The starting design is a helical minibinder of 76 residues, directed at a 5-formyltetrahydrofolate cyclo-ligase from Flammeovirgaceae.

Starting binder: DDDKMYDLLKEYGLVRQLPAFIDYLKDKMKSDDEEERKKAEEILEKLKKGEATEEELEELMIKTEEWNEEEAKKNQ

Target: MFAAQKAELRKEILKQRKELSTEEVNAQAEKLTVQLIDFVEKENVSCVHTYLPIQNELNTLPFVEYCLSKGIKIIVPKTLGERQMKNLDLESLEDLVEGKYKTLYPKSEKVFEGNYDMIIVPALAYDTNGGRLGYGAGYYDTFLKQHPHAVKIGLAYPFQVVESVPMEEHDVPLDMLFA

Folding the sequences together gives this model.
């Protein structure tokens, strides 16, 4: 029912994201990294689940580096297909290798099965009511249902914030948006 | 040749969608409908060769999301 609307919005956002300059990518990453650091220190966060960026996705690497330097645990997903993810302990950026889907994961493949204080959720678009438009694969909705106590955070460029995101009944909303 | 497919998907910002595209196409290659199987095989081959058009990628995005929404309803 919403698939065509979602596809049109995805296409529009992906075009704008592709057109970002290196300077724009770096500036937004710097801005949001400061906010993320303030949040994890204020809330005494000790375990973070996060994506690793590809292309011009909001760059989480400066925040990941900060967390590793402070002994905050970082868990990253390895995509397995069929809406499954393997959640892996990241001890050093030097451990990263490229997987089947051209995304990075830790070569040690140390599985983490504990709880998260926060989960940074990748998405293409966001609204101000916790709505998010993912990449259309359903990986995070299943995962987020399994972790109801984790703070679910979105990271956005200004153009990714839209008036309303088409949401299905089974979609899990975000708790916070940094933009 | 996976490099050509990756370059194509990178150009259109669809690298994250690749697992879902593969899942959808594998499902359609198991269809009882011969035309669905042939179309799925053709699109997968075009993806691997980096030859899929923007229109074909847009259709794939829509079909894949429709399929995923149908699968999600089965688990409710």
């Amino acid at each position: 029912m919403f698939a065509a609307q979602k596809a049109e919005l995805r296409k529009e956002i992906l075009k704008q994201r592709k057109e970002l300059s290196t300077e724009e990518v770096n500036a937004q990453a710097e801005k949001l990294t400061v906010q993320l650091i303030d949040f994890v220190e204020k809330e005494n966060v000790s375990c973070v689940h996060t994506y690793l960026p590809i292309q011009n996705e909001l760059n989480t690497l400066p925040f990941v580096e900060y967390c590793l330097s402070k002994g905050i645990k970082i868990i990253v997903p390895k995509t397995l297909g069929e809406r499954q993810m393997k959640n892996l302990d990241l001890e050093s950026l030097e451990d990263l290798v490229e997987g089947k889907y051209k995304t990075l994961y830790p070569k040690s493949e140390k599985v983490f099965e504990g709880n998260y204080d926060m989960i940074i959720v990748p998405a293409l678009a966001y609204d101000t009511n916790g709505g998010r438009l993912g990449y259309g694969a359903g990986y995070y909705d299943t995962f987020l249902k399994q972790h109801p106590h984790a703070v679910k955070i979105g990271l956005a460029y200004p153009f990714q914030v839209v008036e309303s995101v088409p949401m299905e009944e089974h979609d899990v909303p975000l708790d916070m948006l940094f933009a | 040749d996976d490099d050509k497919m990756y370059d194509l998907l990178k150009e259109y910002g669809l690298v994250r969608q690749l697992p879902a595209f593969i899942d959808y196409l594998k499902d359609k290659m198991k269809s009882d409908d011969e035309e669905e199987r042939k179309k799925a095989e053709e699109i997968l081959e075009k993806l691997k060769k980096g030859e899929a058009t923007e229109e074909e990628l847009e259709e794939l995005m829509i079909k894949t999301e429709e399929w995923n929404e149908e699968e999600a309803k089965k688990n409710q």

Binder helix 2 lies against the target's loops, with Arg16 reaching Leu52, Ile54, Glu57 and Tyr135. Helix 4 uses glutamates to pair with the target's Lys6, Arg10 and Lys11, while helix 1 adds contacts with target Lys18, Gln55 and Lys102. All structures and effects described here come from computation, and none has been confirmed by experiment.

## Round 1: R16S, L18V, A72M

Binder Arg16 forms a salt bridge with target Glu57 and a hydrogen bond to the Leu52 backbone, while Leu18 touches target Tyr101 and Ala72 touches His170. The model suggests that R16S, L18V and A72M together lower affinity. Val18 keeps its partner and Met72 adds target Arg83, but Ser16 retains only Tyr135. The lost arginine network is a plausible cause, though it is not isolated here.

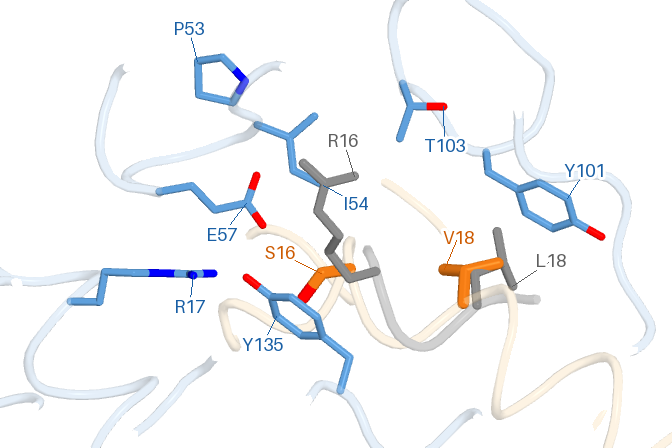
R16S and L18V near target Ile54, Glu57, Tyr101 and Tyr135, with old side chains gray, new ones orange and target residues blue. In every panel, a dashed line is a polar contact in that particular model; the text goes by what most predictions agree on, which may be fewer bonds.

## Round 2: R16H

R16H alone replaces the arginine that bridges to target Glu57. Put simply, the binder is predicted to stick far less tightly. His16 still touches Ile54 and Tyr135 and hydrogen-bonds to Glu57, but the salt bridge and Leu52 bond disappear. A shorter, mostly neutral ring probably cannot serve both partners.

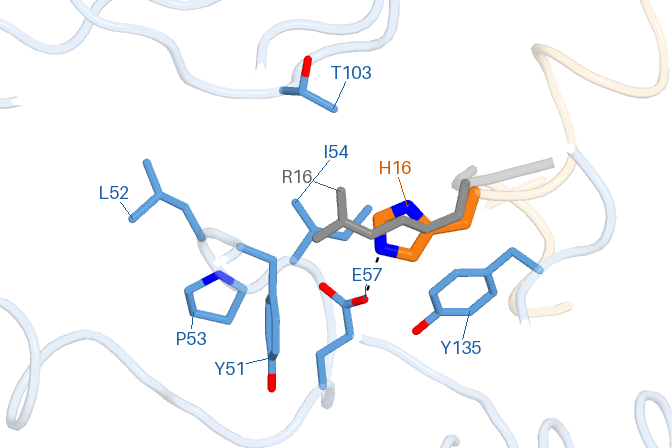
R16H beside target Leu52, Ile54, Glu57 and Tyr135.

## Round 3: A72K

A72K lengthens the helix 4 residue resting on target His170. It yields a binder expected to grip about as firmly as the best design so far, and is not kept. Lys72 trades His170 for a salt bridge with target Asp141, apparently an even exchange.

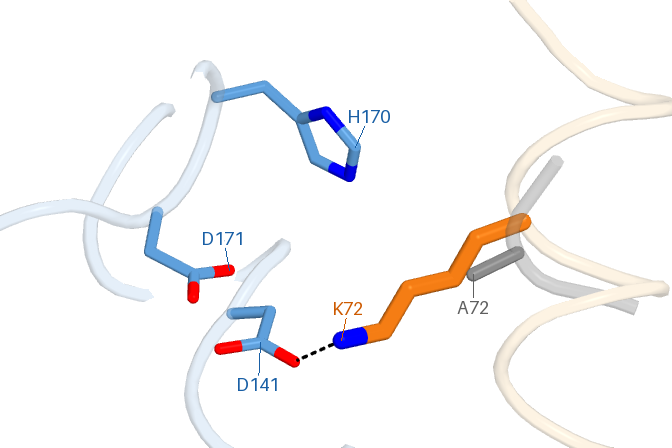
A72K near target Asp141 and His170.

## Round 4: D23N

D23N neutralizes an aspartate that lies against target Gly81 and Glu82 and hydrogen-bonds to the Glu82 backbone. The model suggests that affinity falls. Asn23 loses that bond and only grazes Glu82 and Arg83, perhaps because an amide accepts hydrogen bonds less strongly than a carboxylate.

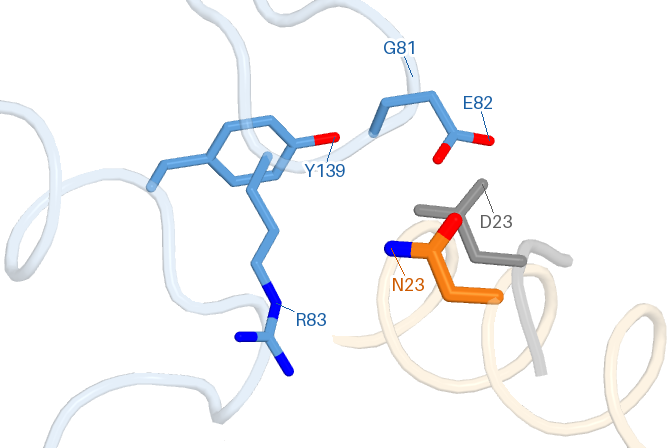
D23N beside target Gly81, Glu82 and Arg83.

## Round 5: E11Q, Y12E, E65Y

Binder Glu11 bonds through its backbone to target Lys18, Tyr12 brushes Leu14, and Glu65 pairs with Lys6 and Arg10. With E11Q, Y12E and E65Y, the binder is predicted to stick less tightly. Gln11 keeps its bond and Glu12 stays peripheral. Tyr65 touches both basic residues and Gly136 but forms no salt bridges, which may explain the decline.

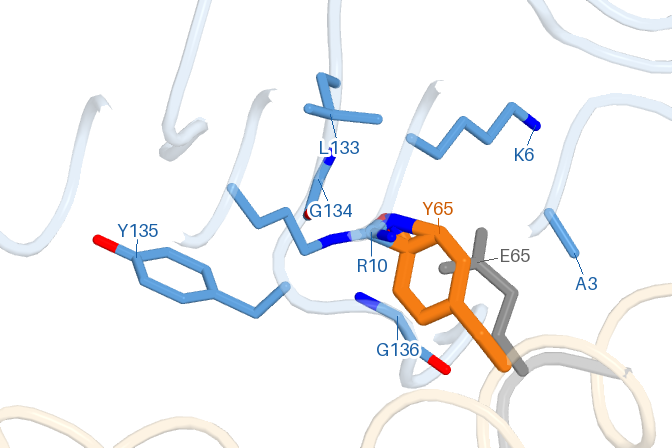
E65Y near target Lys6, Arg10 and Gly136.

## Round 6: E66I, E71L, Q76Y

Binder Glu66 contacts target Ala3, while Glu71 and Gln76 only skim Arg83 and His170, respectively. E66I, E71L and Q76Y yield a predicted grip much like that of the best design so far, and are set aside. Ile66 keeps Ala3, Leu71 has no stable partner, and Tyr76 meets target Glu169 and His170. These peripheral changes may matter little, or may cancel.

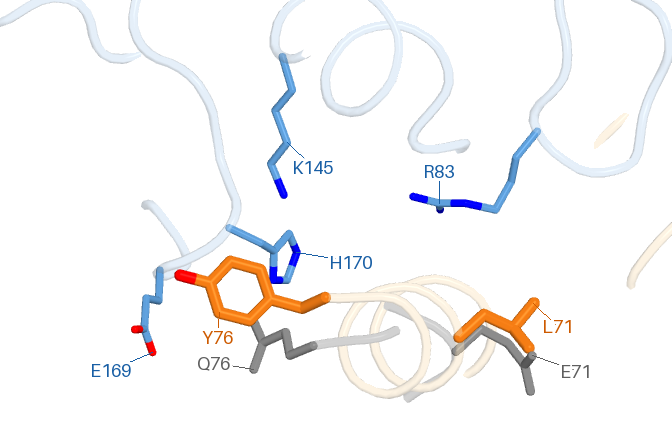
Q76Y and E71L near target Arg83, Glu169 and His170.

## Round 7: A72L

A72L enlarges the small side chain facing target His170. The model suggests that affinity rises, making this the best design so far. Leu72 touches both His170 and Arg83, and binder Glu69 gains a hydrogen bond to His170. Leucine probably fills space that alanine leaves open, while also suiting a helix.

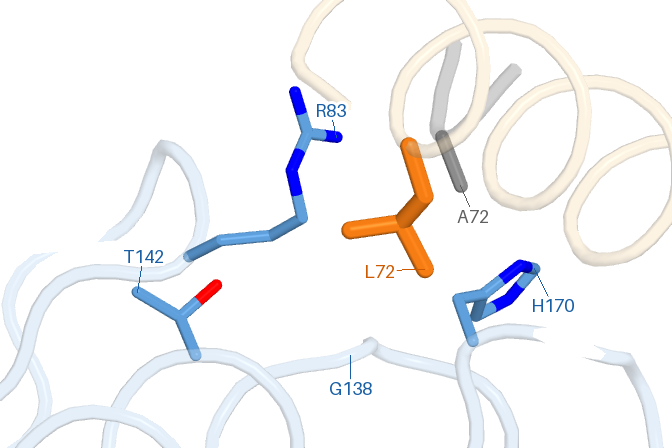
A72L with target Arg83 and His170.

## Round 8: K10L, Y12F, L72F

Binder Lys10 makes a backbone hydrogen bond to target Gln55, Tyr12 brushes Leu14, and Leu72 contacts Arg83 and His170. K10L, Y12F and L72F are together predicted to loosen binding. Leu10 keeps its bond and Phe12 remains marginal, while Phe72 exchanges Arg83 for target Lys145. The ring may fit less well, although the other mutations could contribute.

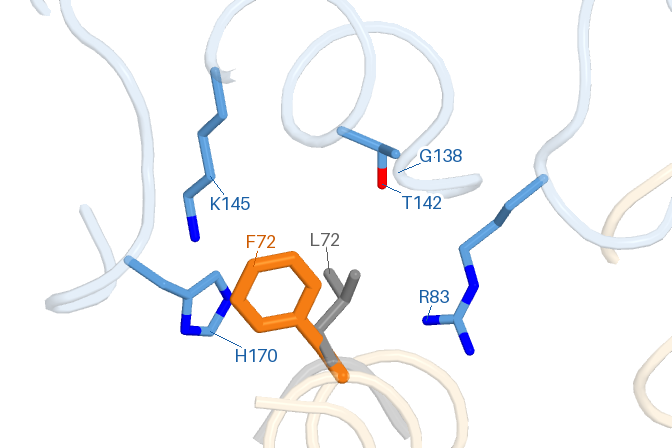
L72F near target Arg83, Lys145 and His170.

## Round 9: R16F

R16F puts a nonpolar ring in place of the arginine bonded to target Leu52 and Glu57. It yields a binder expected to grip far less firmly than the best design so far. Phe16 touches Ile54, Glu57 and Tyr135 but makes neither polar bond. It probably crowds the Glu57 carboxylate without offering it a partner.

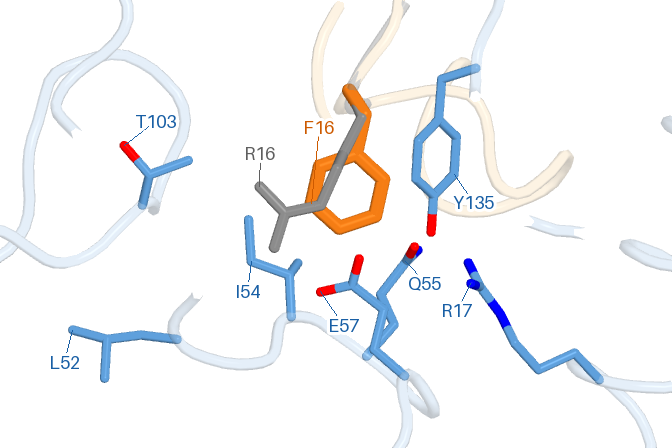
R16F among target Leu52, Ile54, Glu57 and Tyr135.

## Round 10: R16H, E65S, E66K

Binder Arg16 pairs with target Glu57, Glu65 pairs with Lys6 and Arg10, and Glu66 touches Ala3. The model suggests that R16H, E65S and E66K leave affinity much lower. His16 and Ser65 offer only hydrogen bonds, to Glu57 and Arg10 respectively, and Lys66 stays at Ala3. Given round 2, R16H could account for much of the drop.

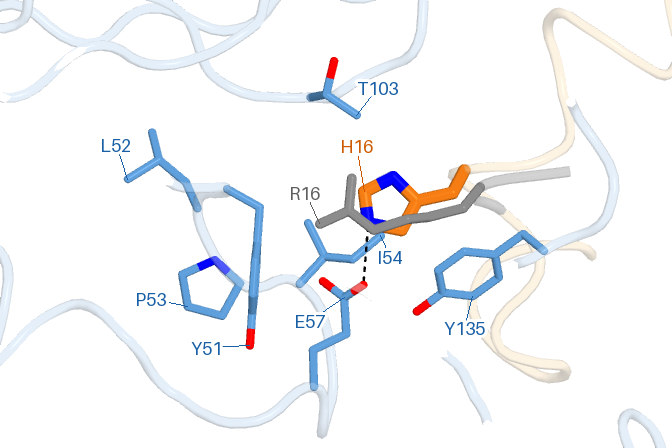
R16H near target Leu52, Glu57 and Tyr135.

## Round 11: A20N, E66V, E69A

Binder Ala20 sits against target Ala137 and Glu66 against Ala3. Glu69 bonds to target Lys6 and His170, despite lying near the acidic Glu168 and Asp171. A20N, E66V and E69A make the modelled binder stick less tightly. Asn20 keeps its contact, Val66 scarcely reaches Ala3, and Ala69 loses both bonds. Those losses may outweigh any relief from charge repulsion.

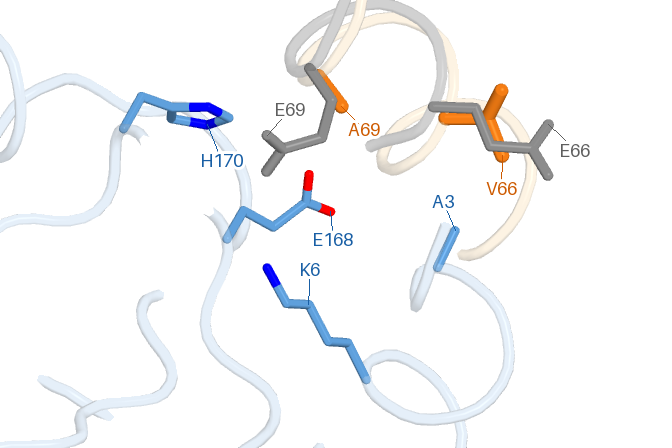
E69A and E66V near target Ala3, Lys6, Glu168 and His170.

## Round 12: D3W, D23L, E66F

Binder Asp3 grazes target Lys102, Asp23 bonds to the Glu82 backbone, and Glu66 touches Ala3. D3W, D23L and E66F yield a far weaker predicted grip than the best design so far. Trp3 finds no lasting contact, Phe66 keeps Ala3, and Leu23 meets target Arg83 instead of Glu82. The missing backbone bond echoes round 4, but may be only part of the cause.

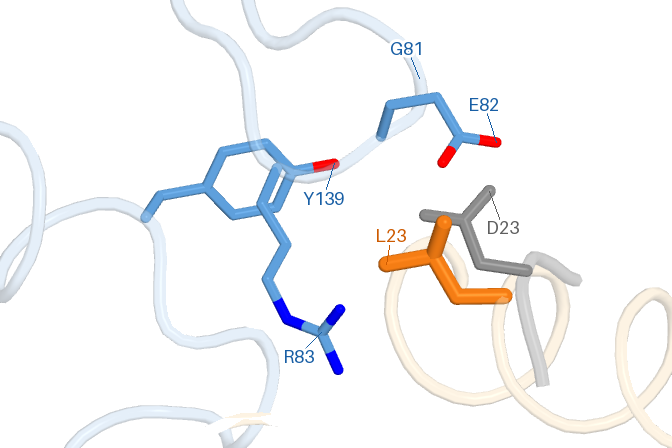
D23L beside target Gly81, Glu82 and Arg83.

## Round 13: Q17R

Q17R adds positive charge to a residue lying against target Tyr135. The model suggests that affinity decreases. Arg17 hydrogen-bonds to the Tyr135 backbone but also approaches target Arg10, and repulsion between the arginines probably outweighs that bond.

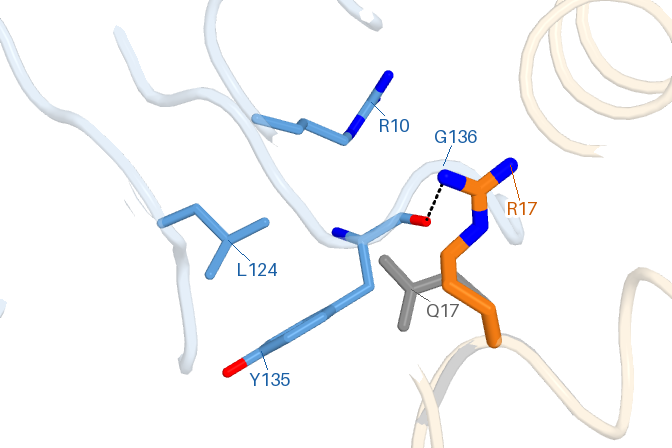
Q17R near target Arg10 and Tyr135.

## Round 14: L18I, I62V, E65D

Binder Leu18 touches target Tyr101, Ile62 touches Ala4 and Ala7, and Glu65 pairs with Lys6 and Arg10. Put simply, L18I, I62V and E65D are predicted to make the binder stick more tightly, and all are carried forward. Val62 now meets target Ala3, and Asp65 preserves both salt bridges. Ile18 stays on Tyr101, joined by binder Asp2 and Met5. Fuller coverage of that ring may help, though this round cannot separate the mutations.

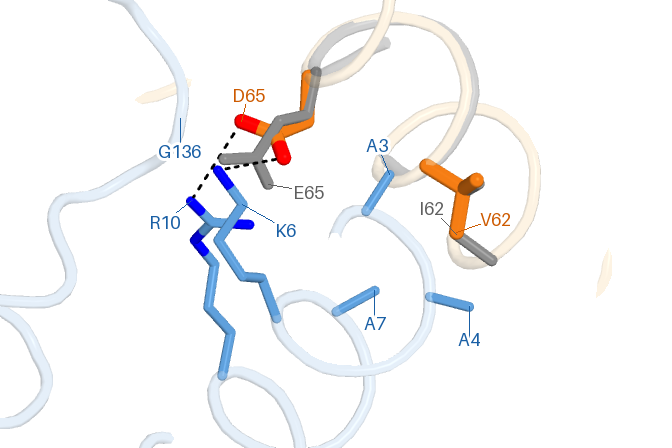
E65D and I62V near target Ala3, Lys6, Ala7 and Arg10.

## Round 15: K10S, Q17F, L72E

Binder Lys10 bonds to target Gln55, Gln17 bonds to the Tyr135 backbone, and Leu72 touches Arg83, Asp141 and His170. K10S, Q17F and L72E yield a binder expected to grip less firmly than the best design so far. Ser10 adds a bond to Gln55, Phe17 reaches target Arg10 and Leu124, and Glu72 pairs with Arg83. These gains may not offset losing the Tyr135 bond and binder Asp65's salt bridge to Lys6.

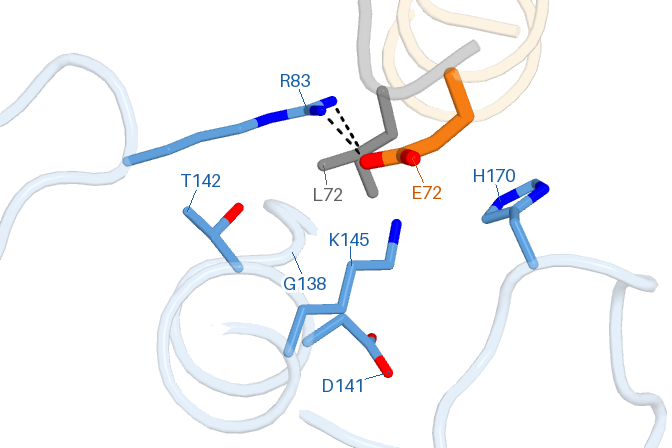
L72E near target Arg83, Asp141 and His170.

## Round 16: D7E

D7E lengthens a helix 1 residue with no consistent target contact. The model suggests that affinity stays about where it was, and the mutation is not retained. Glu7 also finds no partner, which probably explains the indifference.

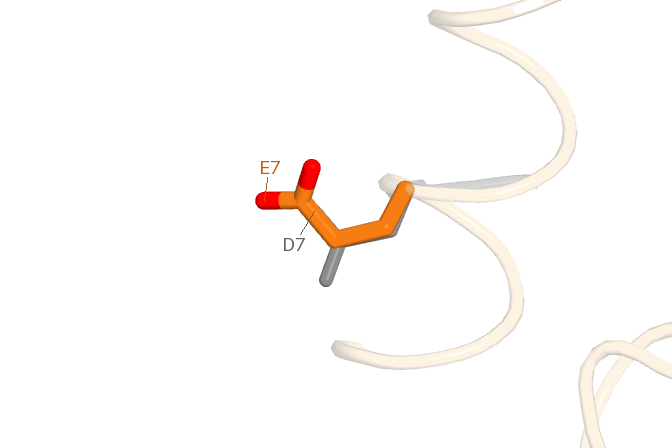
D7E, with no target residue close enough to be drawn.

## Round 17: Y12N, D23E, L72I

Binder Tyr12 brushes target Leu14, Asp23 holds Gly81 and Glu82, and Leu72 spans Arg83, Asp141 and His170. With Y12N, D23E and L72I, the binder is predicted to stick less tightly. Asn12 and Glu23 preserve the earlier contacts, whereas Ile72 keeps only His170. Isoleucine's branching close to the backbone may limit its reach, although its effect is not isolated.

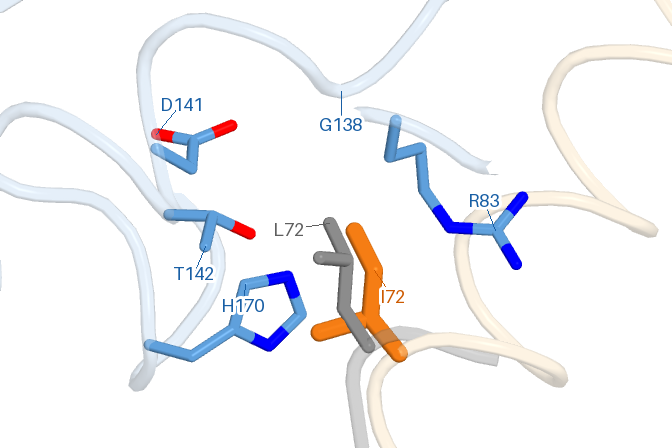
L72I near target Arg83, Asp141 and His170.

## Round 18: I18L

I18L restores the original residue facing target Tyr101. It yields a binder expected to grip less firmly than the best design so far. Leu18 still touches the ring, but binder Asp2 and Met5 lose it, and Gln17 loses its bond to target Tyr135. Isoleucine thus appears to contribute to the gain in round 14, perhaps by positioning the surrounding binder residues.

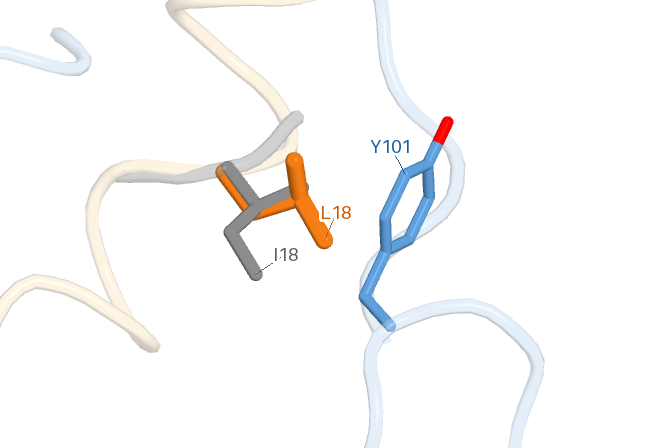
I18L beside target Tyr101.

## What the predictions favor

The best design overall comes from round 14 and carries L18I, I62V, E65D and A72L. Its interface is modelled with confidence, and its predicted binding is stronger than that of the starting design.

Final binder: DDDKMYDLLKEYGLVRQIPAFIDYLKDKMKSDDEEERKKAEEILEKLKKGEATEEELEELMVKTDEWNEEELKKNQ

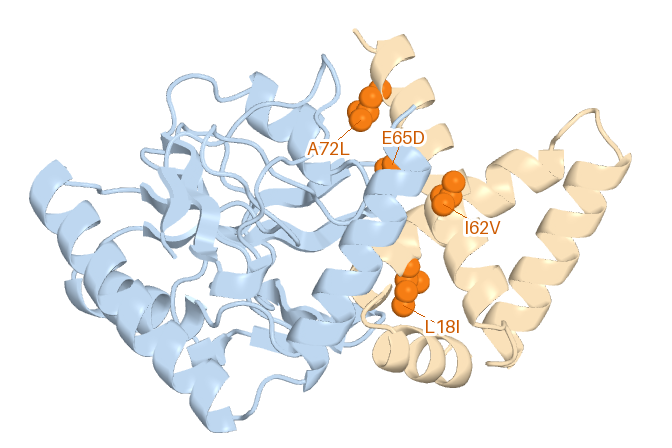
The whole final complex, with the target pale blue, the binder pale orange and side chains that differ from the start as orange spheres.

The predictions most clearly favor arginine at binder position 16, where it engages both target Glu57 and the Leu52 backbone. They also favor aspartate over asparagine at 23, for the Glu82 backbone, isoleucine at 18 against Tyr101, and leucine at 72 against Arg83 and His170. Acidic residues at 65 and 69 appear to suit the target's Lys6 and Arg10, although that evidence comes only from combined mutations.

The clearest things to avoid are a ring in place of Arg16 and a positive charge at 17, near target Arg10. Added hydrophobic bulk at the periphery brings no evident predicted benefit. The modelled target instead rewards complementary charges, preserved backbone hydrogen bonds and aliphatic side chains of the appropriate shape.